A nanobody against a putative zinc ribbon protein

We begin with a nanobody and its target, a bacterial putative zinc ribbon domain-containing protein.

The target: MLLFAVLSIVAMEYNSCQSCGIPFDRAAGKGTNADGTANNMYCSYCFTNGAFVQPDWTAEDMRQYANKKLQQKGIPSFLADMLTSGIPKLERWNPKSQD

The starting nanobody: QVQLQESGGGLVQAGGSLRLSCAASGNLRNLVGTGWYRQAPGKERELVASISTGGITEYADSVKGRFTISRDNAKNTVYLQMNSLKPEDTAVYYCAAHFVPSNVEYYTIAHFRTYWGQGTQVTVSS

The predicted pose of the binder on its target:
């Protein structure tokens, strides 16, 4: 019980991809680790087989891509701008999360 | 908890005009904007025009110069004035209201919510 509880505390629960911001319950599923297990931090659009699909992108590259995708789905530009403004704060792009 | 009532659709000759109304009721806290969408038979729903609560407007290229979106905050109503109507404007028009919470450090797609009206038919005869 105590060892299992400690292992459970280390596991992080994210509601959305920490690379692109897309909610896990909407469009993308979770990405895959190198061993084929689900990745709890990143979605399948961003992370597969243990690696980022876009390894050389900056947060701004991702923000522009996600913004374009939202507008292609009919989201007004002002709302797409608002909804993607948080991408640089996500764990993939925040330097402190790498420590 | 949010209801949208569209009105003002109908049958009109090419070159004519219609004004659509979208009256919003219920809990409008965190409303950030309203849009008009349309869907013709066999086609995907497309954004026609939108207006933010800050007054920022946007139009599809196919309607620029012909359609005008406006808002009456006292009535919680958004209007779409449609002039110089063409047969290709024939569609069901839907009002959509967009909500995002105001007390977050930063916004993500997970915060986004949209409520839809039932639609109003616009038919433009040639």
């Amino acid at each position: 019980m105590l060892l299992f509880a400690v292992l459970s505390i280390v596991a992080m629960e994210y509601n959305s991809c920490q690379s692109c911001g897309i909610p896990f319950d909407r469009a993308a599923g979770k990405g895959t680790n190198a061993d084929g297990t689900a990745n709890n931090m990143y979605c399948s659009y961003c992370f597969t087989n243990g690696a980022f699909v876009q390894p050389d992108w900056t947060a701004e590259d991702m923000r522009q891509y996600a913004n374009k995708k939202l507008q292609q789905k009919g989201i007004p530009s002002f709302l797409a701008d608002m909804l993607t403004s948080g991408i640089p704060k996500l764990e993939r792009w925040n330097p402190k999360s790498q420590d | 908890q949010v209801q949208l009532q569209e009105s003002g659709g109908g049958l009109v000759q090419a070159g004519g005009s219609l004004r659509l109304s979208c009256a919003a009721s219920g809990n409008l806290r965190n409303l950030v904007g309203t849009g008009w969408y349309r869907q013709a038979p066999g086609k995907e729903r497309e954004l026609v025009a939108s207006i933010s609560t800050g007054g920022i407007t946007e139009y599809a290229d196919s309607v620029k110069g012909r359609f005008t979106i406006s808002r009456d905050n006292a009535k919680n109503t958004v209007y779409l004035q449609m002039n110089s109507l063409k047969p290709e404007d024939t569609a069901v028009y839907y009002c959509a209201a967009h909500f995002v919470p105001s007390n977050v450090e930063y916004y993500t797609i997970a915060h986004f919510r949209t409520y839809w009206g039932q639609g109003t038919q616009v038919t433009v005869s040639s």

Numbering runs sequentially along each chain, without an antibody scheme. Every structure and outcome here is computed, and none is backed by experiment.

The nanobody's framework and CDR2 meet the target from Gly74 to Phe78, while CDR3 lies along the helical surface from Leu79 to Lys89 and reaches the loop around Pro23. A script picks the swaps, and each step is made from, and compared with, the best design so far. Swapped residues always belong to the binder.

Step 1. We start with Asn30Gly + Tyr106Gly + Tyr107Pro. Asn30, in CDR1, has no steady contact. In CDR3, Tyr106 lies against the target's Gly86 and Lys89, while Tyr107 touches Met82 and shares a backbone hydrogen bond with Gly86. The variant is predicted to bind on par with the starting design, which we keep. Neither glycine holds the target and Pro107 only grazes Ser16, so the contacts do not explain the tie.

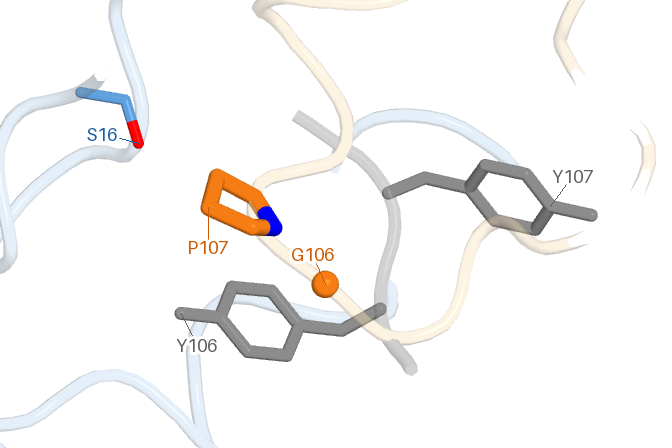
Tyr107Pro and Tyr106Gly near target Ser16, with the old binder laid onto the new pose, old side chains gray, new ones orange and target residues blue. Only one of the repeated predictions is pictured each time, with dashes for its possible hydrogen bonds; some don't hold up in repeat predictions, and the text doesn't count them.

Step 2. Next is Ser50Arg + Thr108Phe. Ser50, in CDR2, rests against the target's Pro76, and Thr108, in CDR3, brushes Gly21 and Leu83. Introduced into the binder, the pair gives a severely compromised predicted affinity. No reliable pose emerges. Either larger side chain may crowd the interface.

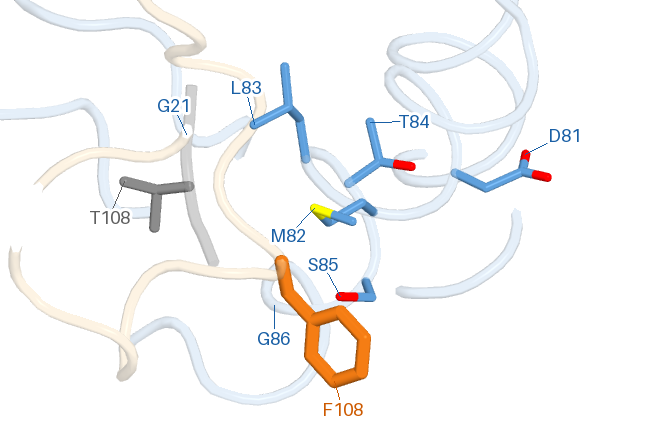
Thr108Phe, laid onto the earlier pose, near target Gly21 and Asp81 through Gly86.

Step 3. Now take Ser52Asp + Glu58Leu + Tyr106Phe. In CDR2, Ser52 touches the target's Phe78 and Glu58 hydrogen-bonds to Ser77; Tyr106 meets Gly86 and Lys89. Binding-wise, the variant is predicted to be badly impaired. Its placement is uncertain. A negative charge beside the Phe78 ring could be costly, but we cannot separate the swaps.

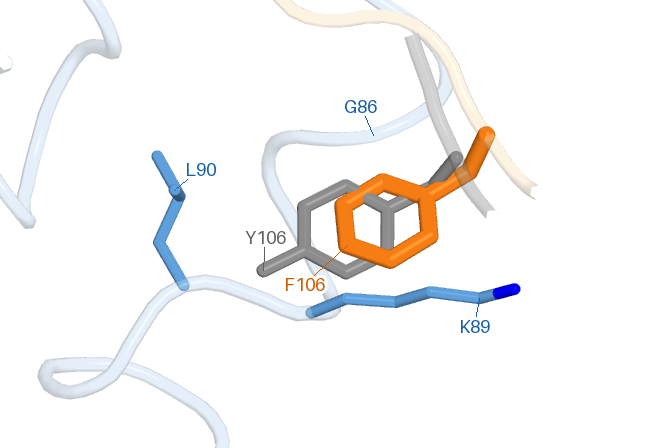
Tyr106Phe with target Gly86, Lys89 and Leu90.

Step 4. We try Pro101Ser + Tyr107Pro in CDR3. Pro101 has no steady contact, and Tyr107 engages the target's Met82 and Gly86. This variant is predicted to bind more strongly, and it becomes the best design so far. Ser101 stays free. Pro107 keeps the tyrosine's contacts and adds a backbone hydrogen bond to Ser85, while the binder's Thr108 settles against Gly86, although some other contacts fade. Proline may brace the loop, but it brought no gain in step 1, so its neighbours probably matter.

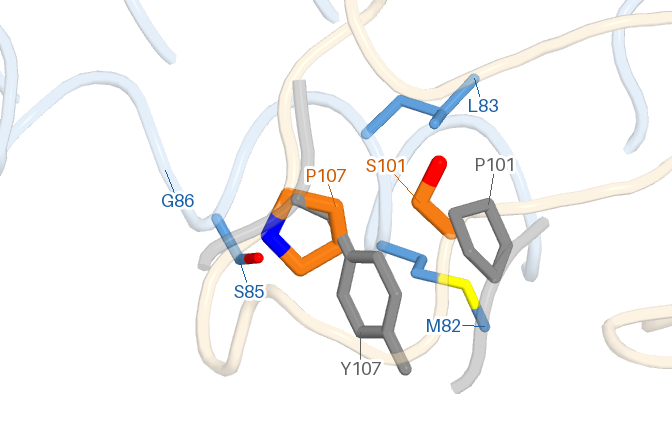
Tyr107Pro and Pro101Ser with target Met82, Leu83, Ser85 and Gly86.

Step 5. Ser102Arg changes a CDR3 residue with no lasting target contact. The swap gives an affinity that is predicted to be conserved, and we leave it behind. Arginine finds no partner either, which probably explains the tie.

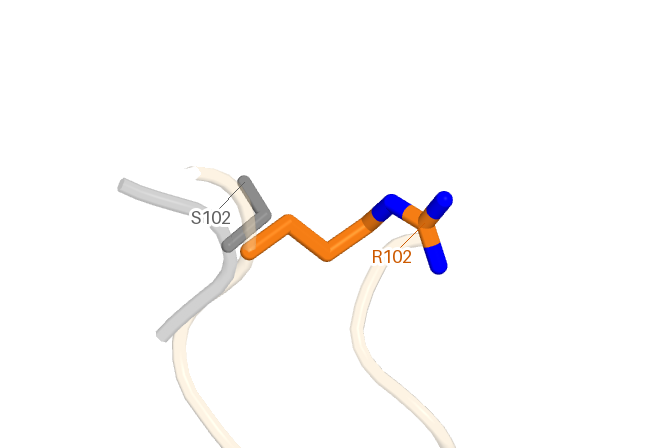
Ser102Arg, with no target residue close enough to draw.

Step 6. Consider Ser52Asp + Ile109Leu. Ser52 touches the target's Phe78. Ile109, in CDR3, nestles among Gly21, Ile22, Pro23, Leu70 and Leu83, with a backbone hydrogen bond to the last. Binding-wise, the variant is expected to be impaired. Asp52 still meets Phe78, while Leu109 loses Gly21 and Leu83. Aspartate beside that nonpolar ring is again a suspect, though leucine's shape may also contribute.

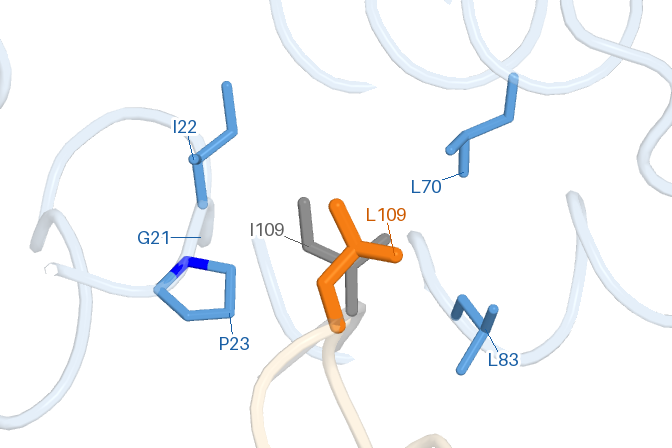
Ile109Leu with target Gly21, Ile22, Pro23, Leu70 and Leu83.

Step 7. His98Leu alters a CDR3 residue lying against the target's Leu79. The variant is expected to bind far more weakly than the best design so far. It has no dependable pose. Since this swap comes alone, we can infer that being hydrophobic is not enough here; a flat ring may fit where a branched chain does not.

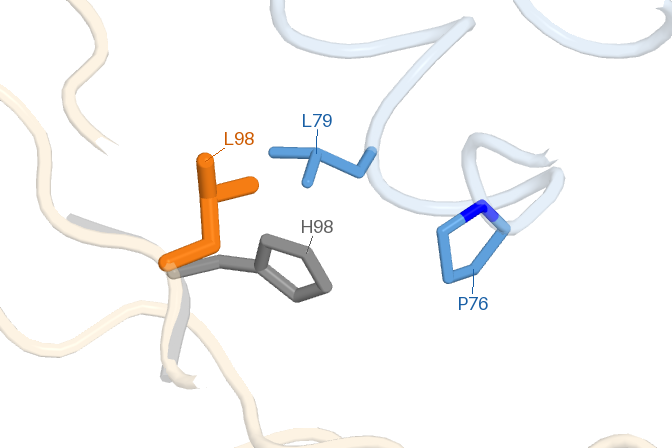
His98Leu, laid onto the earlier pose, near target Pro76 and Leu79.

Step 8. With Phe112Tyr we change a CDR3 ring that covers the target's Ile75, Leu79 and Leu83, and whose backbone hydrogen-bonds to Arg26. Introduced into the binder, it gives an improved predicted affinity, and we carry it forward. Tyrosine keeps the hydrophobic contacts, but the Arg26 bond goes, as does the touch of the binder's Ile109 on Pro23. The contacts do not account for the gain.

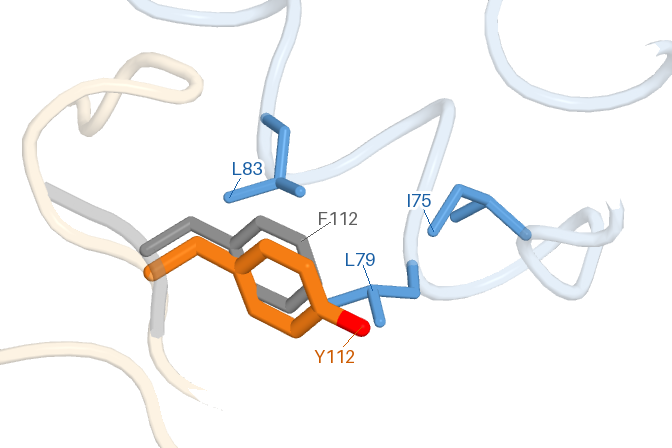
Phe112Tyr with target Ile75, Leu79 and Leu83.

Step 9. Thr53Ser + Glu105Lys changes a residue in CDR2 and another in CDR3, neither in steady contact. Binding-wise, the variant is predicted to be unchanged, so it is not kept. Both replacements stay off the target, which is probably why even a charge reversal is tolerated.

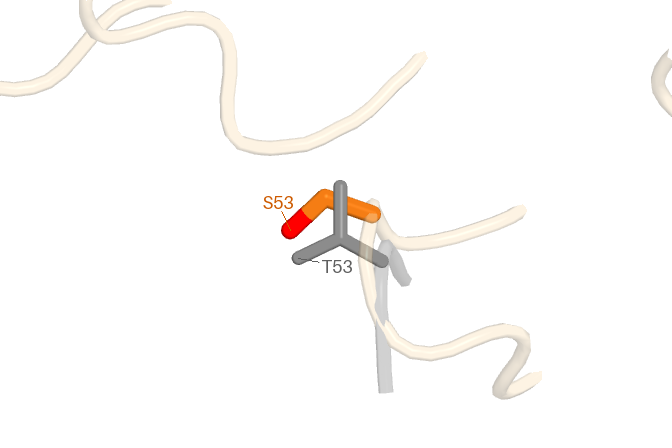
Thr53Ser, with no target residue within drawing range.

Step 10. We move to Ile109Thr + Ala110Phe + Tyr112Asn in CDR3. Ile109 makes backbone hydrogen bonds to the target's Arg26 and Leu83, Ala110 touches Pro23, and Tyr112 covers Ile75, Leu79 and Leu83. The variant is predicted to show much weaker binding. The pose shifts: Thr109 disengages, Phe110 meets Met82 and Leu83, and Asn112 bonds to Arg26 but leaves Ile75 and Leu79. Losing the ring over this hydrophobic patch is a plausible cause, as is the added bulk at 110.

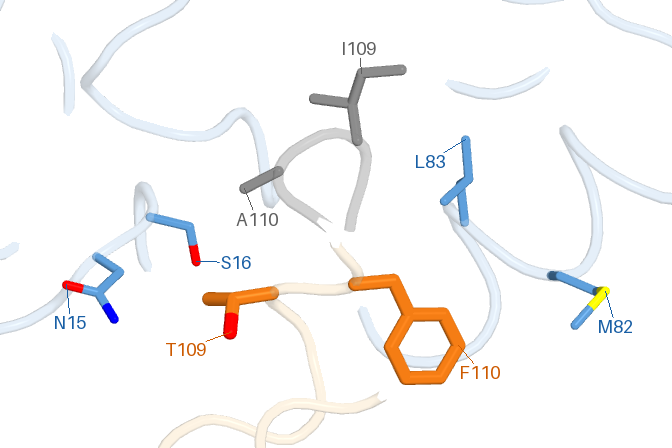
Ile109Thr and Ala110Phe near target Asn15, Ser16, Met82 and Leu83, with the old binder laid onto the new pose.

Step 11. Next comes Glu58Ser + Tyr106His + Ile109Leu. Glu58 hydrogen-bonds to the target's Ser77, Tyr106 touches Ser85 and Lys89, and Ile109 bonds to Arg26 and Leu83. Together the swaps give a sharply compromised predicted affinity. Ser58 hardly reaches Ser77, His106 meets Gly86 and Lys89, and Leu109 trades the backbone bonds for contact with Ile22, Pro23 and Leu70. Leu109 recurs from step 6, but no single swap can be blamed.

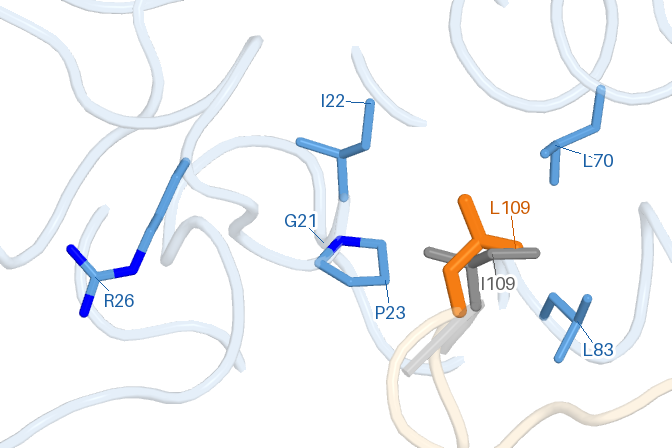
Ile109Leu with target Gly21 through Pro23, Arg26, Leu70 and Leu83.

Step 12. Take Ser50Asp + Val100Ala + Tyr112Leu. Ser50 rests on the target's Pro76, Val100 in CDR3 on Met82 and Leu83, and Tyr112 on Ile75, Leu79 and Leu83. Binding-wise, the variant is expected to be heavily impaired. Asp50 sits against Pro76 and Phe78, Ala100 loses Leu83, and Leu112 loses Ile75 while gaining a backbone bond to Arg26. Thinner hydrophobic cover and a charge on nonpolar surface probably both hurt.

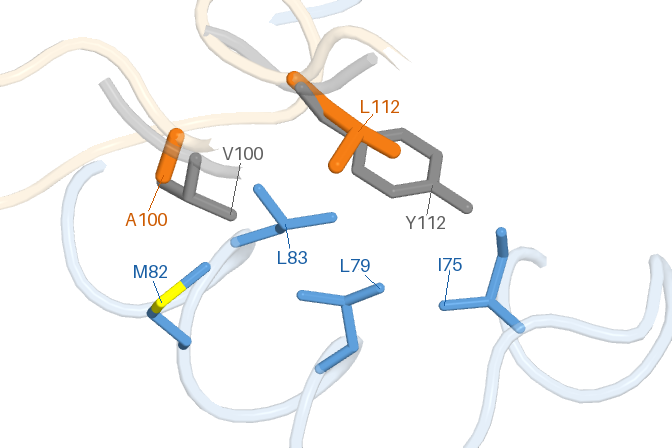
Tyr112Leu and Val100Ala with target Ile75, Leu79, Met82 and Leu83.

Step 13. Ser52Leu revisits the residue beside the target's Phe78. The variant is predicted to bind on par with the best design so far, which stays. Leucine also touches Phe78, while the binder's Val32 slips off Met82. Extra hydrophobic bulk here seems to add little.

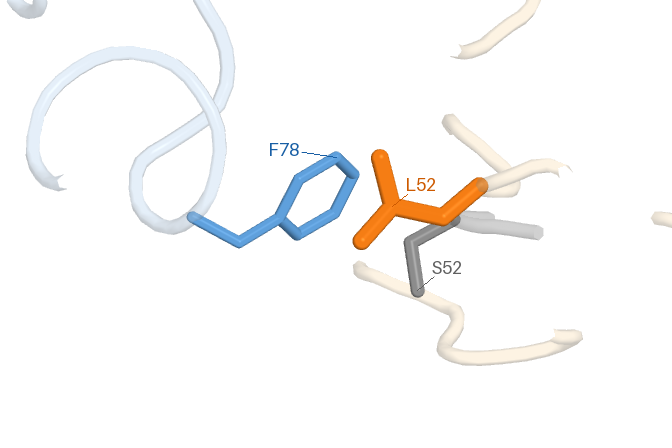
Ser52Leu with target Phe78.

Step 14. We try Asn30Gly + His98Tyr + Thr114Asp. Asn30 and CDR3's Thr114 have no steady contact, while His98 now touches the target's Pro76 and Leu79. Introduced into the binder, the swaps give an improved predicted affinity, and all are carried forward. Gly30 and Asp114 remain off the target, and Tyr98 extends to Phe78 as well. A larger ring filling this hydrophobic corner would fit with step 7, though its contribution is not isolated.

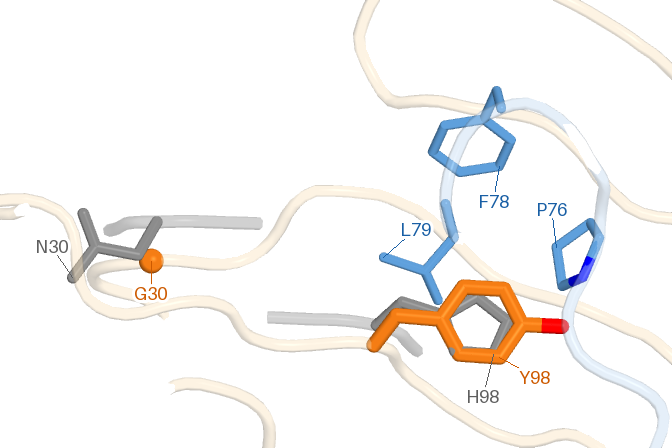
His98Tyr and Asn30Gly with target Pro76, Phe78 and Leu79.

Step 15. In Val32Met + Glu58Leu, CDR1's Val32 touches the target's Met82, and Glu58 lies against Pro76 and hydrogen-bonds to Ser77. Binding-wise, the variant is predicted to be unchanged, and we set it aside. Met32 keeps Met82, while Leu58 gives up Ser77 and leans on Pro76 and Phe78. Hydrophobic contact may compensate for the lost hydrogen bonds.

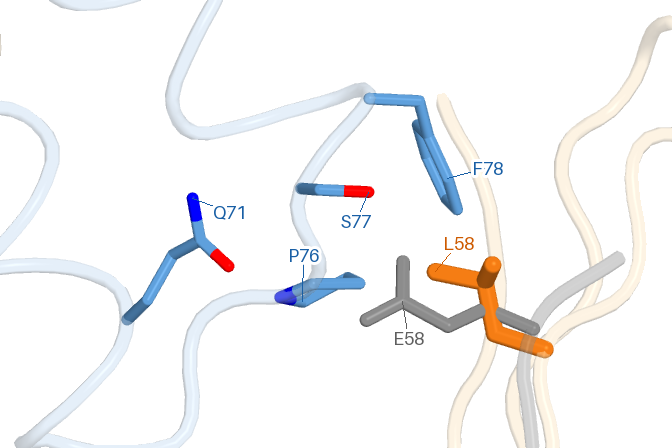
Glu58Leu with target Gln71, Pro76, Ser77 and Phe78.

Step 16. Ile109Met changes a residue that now touches the target's Leu70 and shares a backbone bond with Leu83. The variant is expected to bind about as well, so isoleucine stays. Methionine contacts both leucines without that bond, and the binder's Tyr112 gains a backbone bond to Arg26. These changes may cancel.

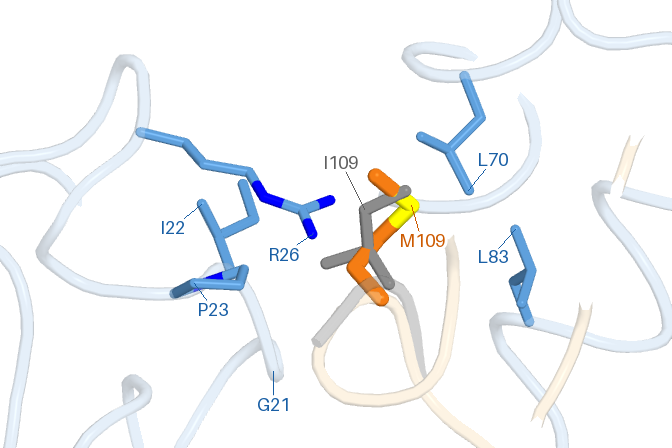
Ile109Met with target Gly21 through Pro23, Arg26, Leu70 and Leu83.

Step 17. Tyr106Asn replaces the ring resting against the target's Ser85 and Lys89. The swap gives a conserved predicted affinity and is not adopted. Asparagine merely skims Ser85, Gly86 and Lys89. Together with step 1, this suggests the ring contributes little.

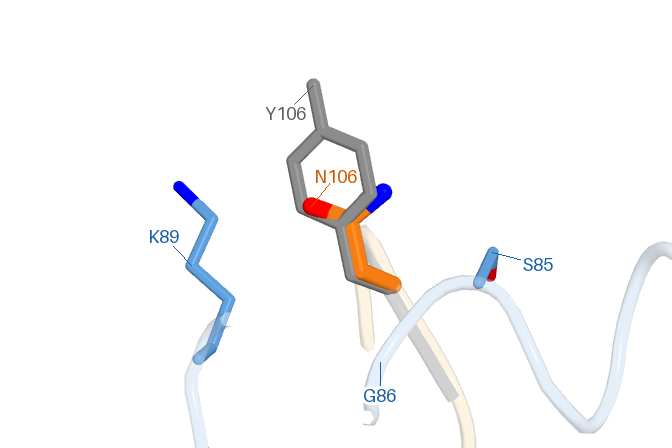
Tyr106Asn with target Ser85, Gly86 and Lys89.

Step 18. Now consider Ile109Tyr + Ala110Ser. Ile109 engages the target's Leu70 and Leu83, while Ala110 brushes Ser16, Gly21 and Pro23. Binding-wise, the variant is expected to be unchanged, and we do not keep it. Tyr109 retains the old contacts, and both new residues touch Pro23 and make backbone bonds to Arg26. The extra contacts bring no evident benefit, for reasons they do not reveal.

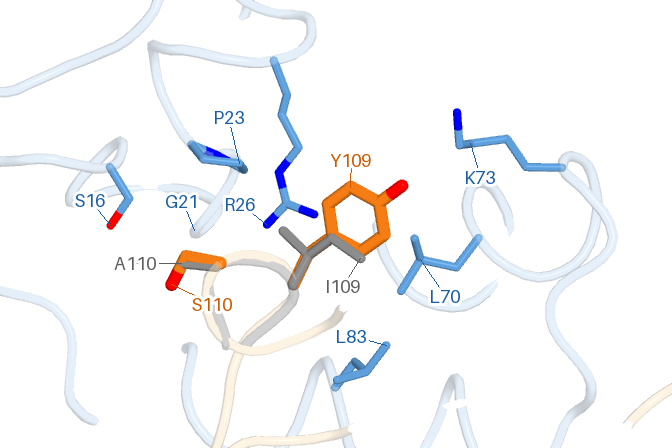
Ile109Tyr and Ala110Ser with target residues including Pro23, Arg26, Leu70 and Leu83.

Step 19. We turn to Ser52Arg + Glu58Gln + Ile109Ser. Ser52 meets the target's Phe78, Glu58 meets Pro76 and Ser77, and Ile109 meets Leu70 and Leu83. The variant is predicted to bind on par with the best design so far, which stands. Arg52 stays against Phe78 and Gln58 preserves the Ser77 hydrogen bonds, so a negative charge at 58 seems dispensable. Ser109 leaves both leucines, but its backbone and that of Tyr112 bond to Arg26, perhaps compensating.

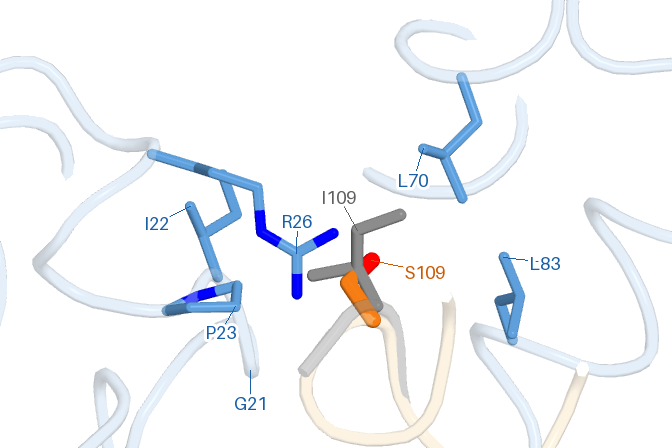
Ile109Ser with target Gly21 through Pro23, Arg26, Leu70 and Leu83.

The overall best is the design from step 14, carrying Asn30Gly + His98Tyr + Pro101Ser + Tyr107Pro + Phe112Tyr + Thr114Asp. It has a confidently modelled interface and is predicted to bind far better than the start.

Its sequence: QVQLQESGGGLVQAGGSLRLSCAASGNLRGLVGTGWYRQAPGKERELVASISTGGITEYADSVKGRFTISRDNAKNTVYLQMNSLKPEDTAVYYCAAYFVSSNVEYPTIAHYRDYWGQGTQVTVSS

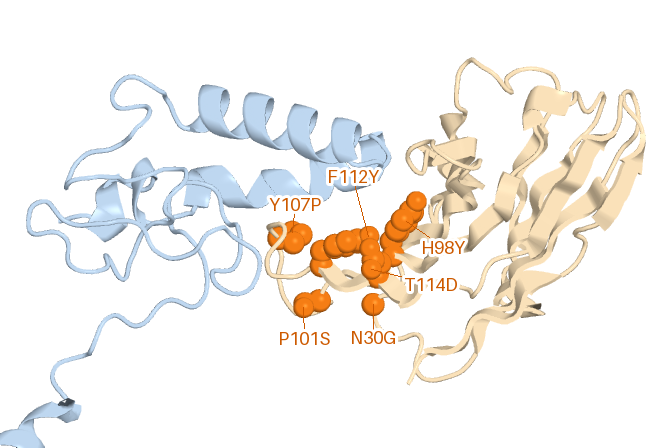
The whole final complex, target pale blue and binder pale orange, with side chains that differ from the start as orange spheres.

So what does this target want? The predictions favor aromatic cover for its hydrophobic surface: tyrosine at binder position 98 against Pro76, Phe78 and Leu79, and tyrosine at 112 against Ile75, Leu79 and Leu83. The favored design also places Val100 on Met82 and Leu83, and Pro107, introduced alongside Ser101, where its backbone bonds to Ser85 and Gly86. The binder's Tyr37, Leu47 and small Ser50 hold the target's Gly74 and Pro76, while glutamate or glutamine at 58 bonds to Ser77. Binder positions 52, 106 and 109 accept varied side chains, and changes at 53, 102 and 105 make little difference.

The predictions argue most directly against leucine at 98. With less certainty, because these swaps come in combinations, they also disfavor losing the ring at 112, a charge at 50, aspartate at 52, alanine at 100, leucine or threonine at 109, and phenylalanine at 108 or 110.